Antibody Fv design against a Rhodococcus HutD family protein

The target was a HutD family protein from Rhodococcus: MPTPIEIVHHEDRTRVPWKNGAGFTEEIAVDDAWRISVADLGADPTLFSAFAGRARVFTVIGDFGVTFEIDGQPTSIAPLEPFPFDGALTPTCVPDGPTKAFNIMVDDASRAATVQRVDLTEQSVTTDPDAVTAVYVHLGRAGDAGPGDCLLVRHESIEIAGTATVLVAVIREIRHRMPEATAEQAPASH

Starting Fv, with VH and VL each numbered sequentially: VH: QVQLVQSGAEVKKPGASVKVSCKGSGYTFTAYYMHWVRQAPGQRLEWIGEIRPKDGEPYYNQKFKGRVTLTVDISASTAYMELSSLRSEDTAVYYCARSPYIPGYFYPLAVWGQGTLVTVSS VL: DVVMTQSPLSLPVTPGEPASISCRSSQSAKFNGFPNGLNWYLQKPGQSPQLLIYGVSKRASGVPDRFSGSGSGTDFTLKISRVEAEDVGVYYCMQTNDTSDTFGQGTKVEIK

All structures and effects on binding described here were computed, and none was measured.

1. The first candidate carried VL N32E in CDR-L1, where the asparagine lay against target A112 and R175 and hydrogen-bonded to the R175 backbone. The modelled interaction got weaker, and the starting design remained the parent. The candidate could not be placed reliably, so its contacts were unknown. One possible cause was that glutamate, unlike asparagine, cannot donate a side-chain hydrogen bond to a backbone carbonyl.

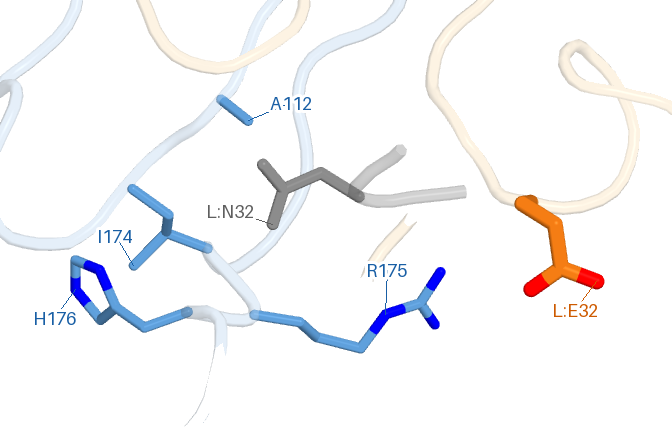
VL N32E laid onto the parent's pose, with the old side chain in gray, the new one in orange and target A112, I174, R175 and H176 in blue. Dashes in these pictures mark polar contacts in a single prediction; the discussion ignores those that don't recur across predictions.

2. VH Y101N replaced a CDR-H3 tyrosine that rested on target D108 and hydrogen-bonded to its backbone. This strengthened the modelled interaction, and the candidate became the parent. The asparagine bonded to target D86 instead, while VL N32 lost its packing against target R175. A small amide donating to a carboxylate probably suited this acidic patch better than a bulky ring.

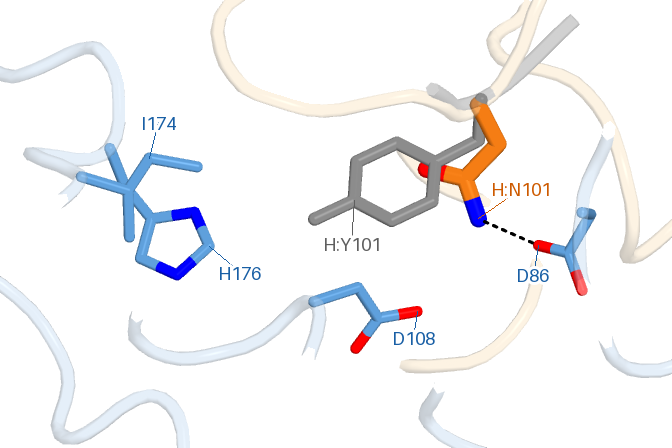
VH Y101N with target D86, D108, I174 and H176.

3. VH I102V and VH P108G were made together in CDR-H3. The isoleucine sat against target P84 and F85, and the proline had no consistent contact with the target. The modelled interaction grew stronger, and both mutations were kept. Valine held the same partners and glycine stayed out of contact, but VH Y107 now reached target P84 and VL T96 hydrogen-bonded to target R177. A smaller side chain or a freer backbone may have let the loop settle, though neither mutation was tested alone.

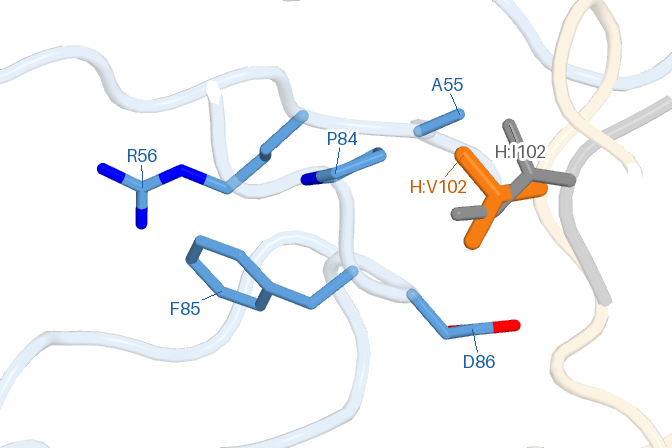
VH I102V with target A55, R56, P84, F85 and D86.

4. VH Y105F removed the hydroxyl from a CDR-H3 tyrosine that nestled among target V57, P84 and T114 and hydrogen-bonded to the backbone of target V115. The modelled interaction was essentially unchanged, so the parent stayed. Phenylalanine only grazed target T114, and the bond from VL T96 to target R177 disappeared. The contacts did not explain why these losses were tolerated, but the result suggested that the hydroxyl was dispensable.

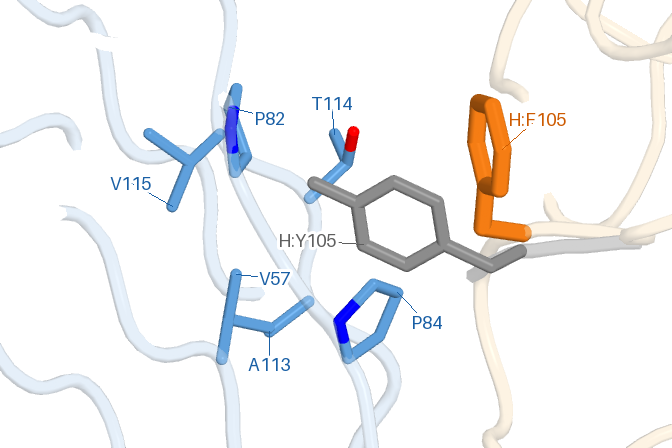
VH Y105F with target V57, P84, T114 and V115.

5. This candidate combined VH K54Q, VL N32D and VL D98T. The CDR-H2 lysine formed salt bridges with target D86 and D108, the asparagine touched target A112 and bonded to the target R175 backbone, and the CDR-L3 aspartate lay against that arginine in a salt bridge. The result was a weaker modelled interaction, and none of the mutations was kept. In a shifted pose, VH Q54 only brushed the target aspartates, VL D32 skimmed target R172 and R175, and VL T98 touched R175 without pairing charges. VH Y105 also lost its backbone bond. The missing salt bridges were a plausible cause, although VL N32D could also have contributed.

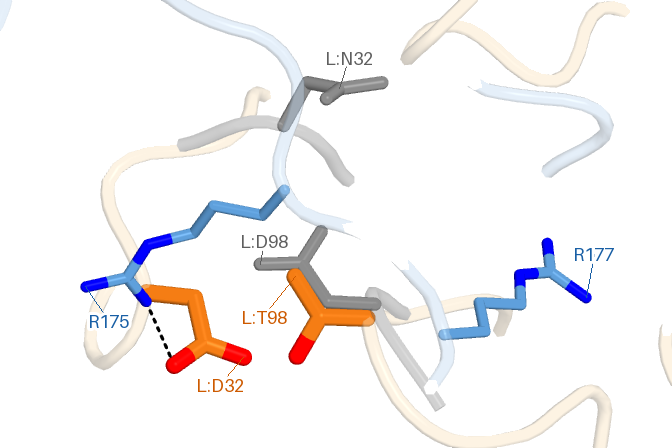
VL N32D and VL D98T with target R175 and R177, the parent laid onto the candidate's pose.

6. VH G26Y put a large ring at a CDR-H1 position that had only marginal contact with target D71. The modelled interaction got neither stronger nor weaker, and the parent was retained. Tyrosine's contact with D71 was just as faint, suggesting that added bulk at this edge found nothing to fill.

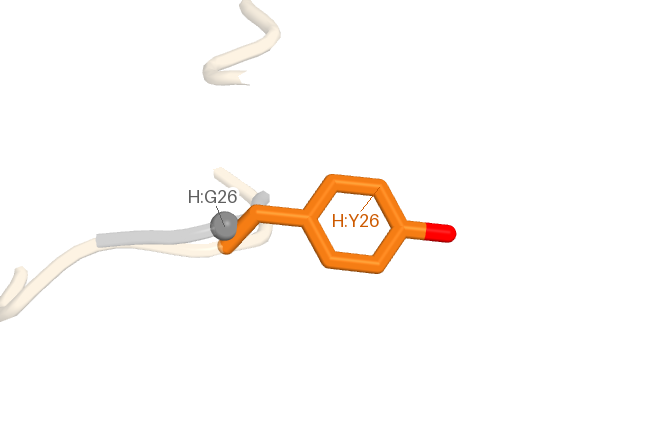
VH G26Y, with no target residue near enough to be drawn.

7. VH A31K, VH Y59Q and VL N97D came next. The CDR-H1 alanine fitted against target D86 and L89, the CDR-H2 tyrosine leaned on target R177, and the CDR-L3 asparagine just reached the same arginine. The modelled interaction became much weaker, and the candidate was dropped. No reliable pose emerged to show why. Lysine may have been too large for the alanine's place, or the tyrosine ring may have been missed, but the mutations could not be judged separately.

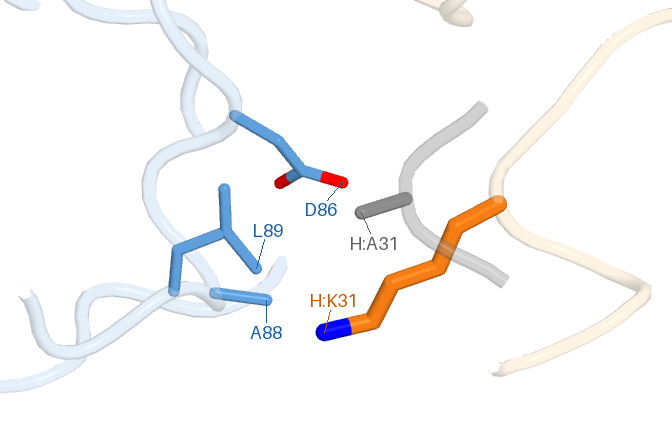
VH A31K with target D86, A88 and L89.

8. VH P103Y was combined with VL N32D and VL D98P. The CDR-H3 proline sat among target D108, A112 and I174, with a main-chain hydrogen bond to the backbone of target A113. VL N32 touched target A112 and bonded to the backbone of target R175, the salt-bridge partner of VL D98. Together the mutations weakened the modelled interaction, and the parent stood. The pose moved, leaving VH Y103 against target A112 and A113 without the main-chain bond, and the new VL residues with only glancing contacts. VH F106 gained target T114 and Q116, but VH V102 left target F85 and VH Y105 lost its backbone bond. A displaced CDR-H3 and the lost bonds to R175 were both possible causes.

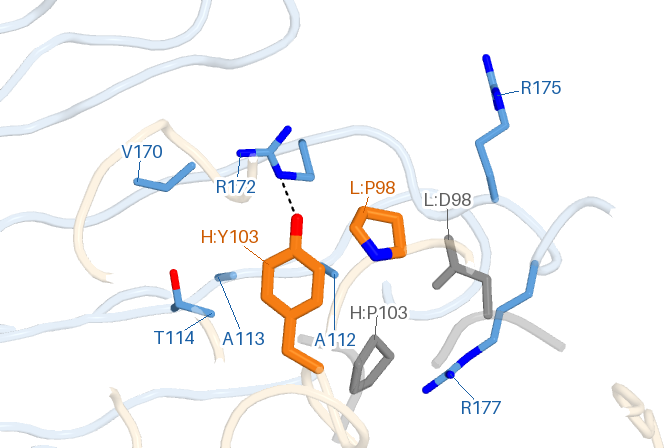
VH P103Y and VL D98P with target A112, A113, T114, R175 and R177.

9. VH Y32F and VH Y105R changed a CDR-H1 tyrosine that lightly touched target L89 and the CDR-H3 tyrosine that engaged target V57, P84, T114 and the V115 backbone. A far weaker modelled interaction followed, and neither mutation was carried forward. VH F32 had no lasting contact, and VH R105 only brushed target T114. New contacts appeared from VH K65 to target E180 and from VL G33 to target R172, while VL T96 lost its bond. Since phenylalanine had been tolerated at VH 105, the likelier problem was a charged, flexible chain on a largely nonpolar patch, though VH Y32F was not ruled out.

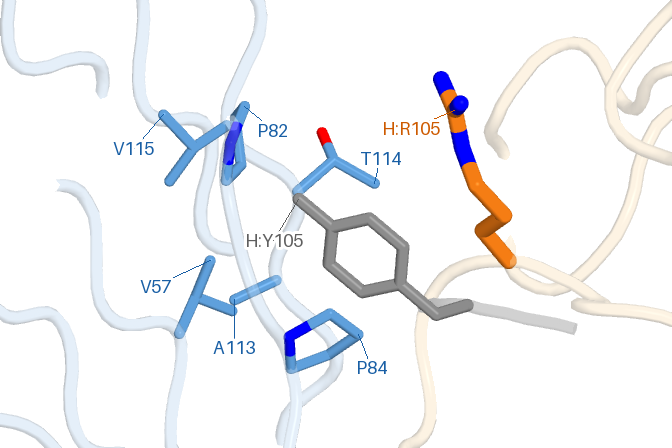
VH Y105R with target V57, P84, T114 and V115.

10. VH F106P and VH L109F altered CDR-H3 residues with no stable target contact, while the accompanying VL D98E lengthened the acid paired with target R175. The modelled interaction got stronger, making this candidate the parent. VH P106 met target T114, VH F109 stayed out of contact, and VL E98 formed its salt bridge with target R172 instead. VH R52 gained a bond to the target D108 backbone, and VH P100 and VH N101 settled against target P84 and D86, respectively. VL N32, F34 and T96 each gave up contact. A reshaped CDR-H3 may have seated VH better, but no single mutation could be credited.

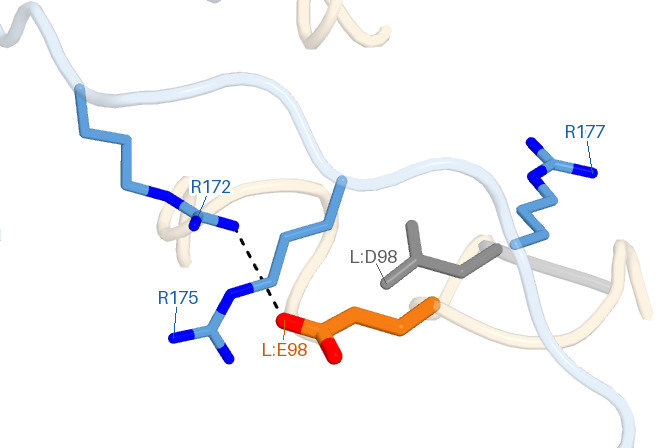
VL D98E with target R172, R175 and R177.

11. VH N101Y restored the original tyrosine in place of the asparagine that touched and hydrogen-bonded to target D86. The modelled interaction weakened sharply, so asparagine stayed. The ring lay on target D108, and although CDR-L1 regained some contacts, VH R52 lost its backbone bond, VH K54 its salt bridge to target D86, and VH P100 its hold on target P84. In agreement with candidate 2, this suggested that the smaller residue both bonded to D86 and left room for its neighbours to engage.

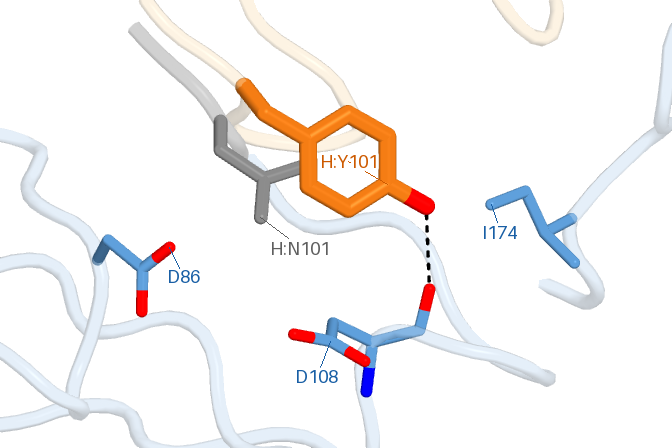
VH N101Y with target D86, D108 and I174.

12. VH Y105V was paired with VL F31E. The tyrosine still contacted target V57, P84, T114 and the V115 backbone, whereas the CDR-L1 phenylalanine scarcely reached target R172. The pair made the modelled interaction much weaker and was discarded. Valine kept only a trace of contact with target T114, and glutamate found no regular partner. VL F34 gained target A112 and R172 as VL N32 let go of R172. Valine was probably too short to stand in for an aromatic ring, although the VL mutation may have shared the cost.

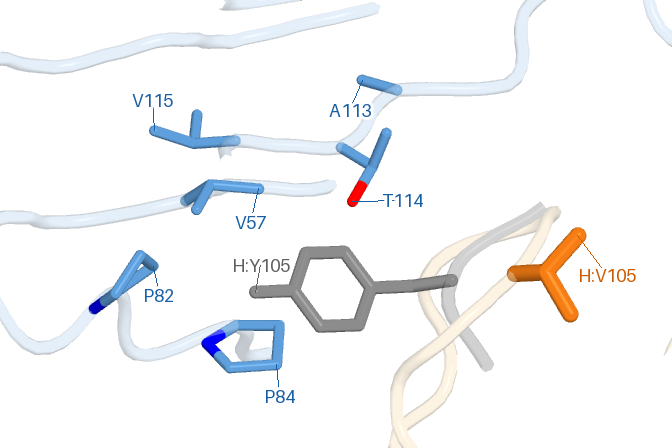
VH Y105V with target V57, P84, T114 and V115.

13. VH Y107A cut back a CDR-H3 tyrosine that rested on target P84. The modelled interaction came out stronger, and the mutation joined the parent. Alanine hardly reached P84 and VL N32 lost a hydrogen bond to target R172, but VH N101 gained one to target D108. With VH P100, V102 and Y105 already around P84, the ring may have been surplus, and removing it perhaps eased the loop toward the acidic patch.

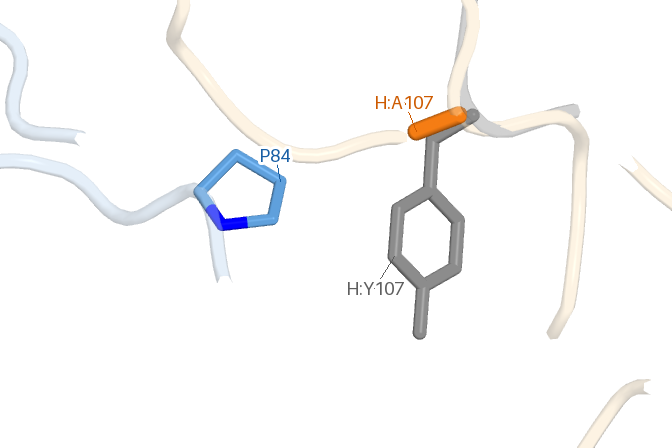
VH Y107A with target P84.

14. VL T99Y enlarged a CDR-L3 threonine that lay against target H176. The modelled interaction held about level, and threonine was retained. Tyrosine skimmed target R175, H176 and R177 without settling on any, apparently trading a close contact for looser ones along this target loop.

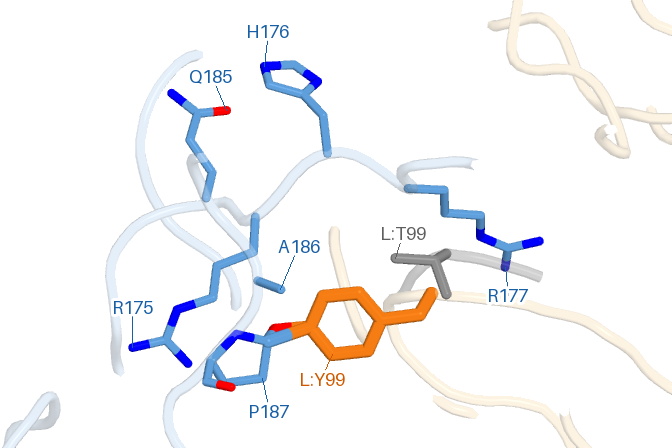
VL T99Y with target R175, H176, R177, Q185, A186 and P187.

15. VH R52H shortened the CDR-H2 arginine that hydrogen-bonded to the backbone of target D108. This left the modelled interaction far weaker, and the parent was kept. Histidine made no persistent contact and the pose shifted. VH K54 lost its salt bridge to target D86, VH Y59 left target H176, and VH P100 left target P84, while VH W47 and VL N32 picked up contacts. Histidine probably lacked the reach and dependable positive charge that suited this acidic region.

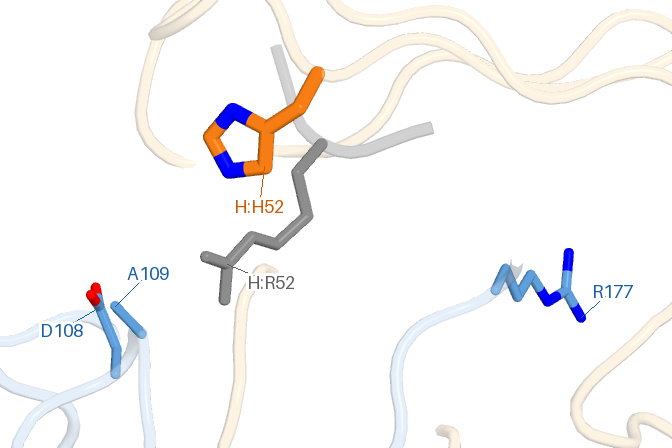
VH R52H with target D108, A109 and R177.

The best design was candidate 13, which carried VH Y101N, I102V, F106P, Y107A, P108G and L109F together with VL D98E. Its modelled interaction was much stronger than that of the starting design, and its interface was predicted with confidence.

Final sequence: VH: QVQLVQSGAEVKKPGASVKVSCKGSGYTFTAYYMHWVRQAPGQRLEWIGEIRPKDGEPYYNQKFKGRVTLTVDISASTAYMELSSLRSEDTAVYYCARSPNVPGYPAGFAVWGQGTLVTVSS VL: DVVMTQSPLSLPVTPGEPASISCRSSQSAKFNGFPNGLNWYLQKPGQSPQLLIYGVSKRASGVPDRFSGSGSGTDFTLKISRVEAEDVGVYYCMQTNETSDTFGQGTKVEIK

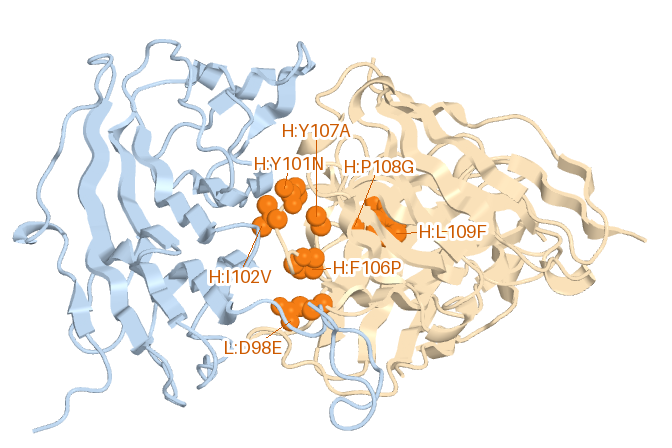
The whole final complex, with the target in pale blue, the binder in pale orange and side chains that differ from the start as orange spheres.

The predictions favored an interface carried mainly by VH. The acidic patch at target D86 and D108 was best met by long, positive side chains at VH 52 and 54 and a small hydrogen-bond donor, asparagine, at VH 101. The largely nonpolar surface around target A55, V57, P84 and F85 suited proline at VH 100, a compact hydrophobic residue at VH 102 and an aromatic ring at VH 105. VH P103 paired its backbone with target A113, and alanine was preferred to tyrosine at VH 107. Around this core, VH T28 bonded to target D71, the small VH A31 fitted against target D86 and L89, and VL K58 paired with target E81. VH Y59, VL E98 and VL T99 lined the target loop from R175 to R177.

The predictions most clearly disfavored tyrosine at VH 101 and histidine at VH 52, followed by an acid at VL 32. On the less certain evidence of combined mutations, they also favored keeping the ring at VH 105, the proline at VH 103, the charges at VH 54 and VL 98, and the original residues at VH 31 and 59. Extra aromatic bulk at VH 26 or VL 99 brought no predicted benefit.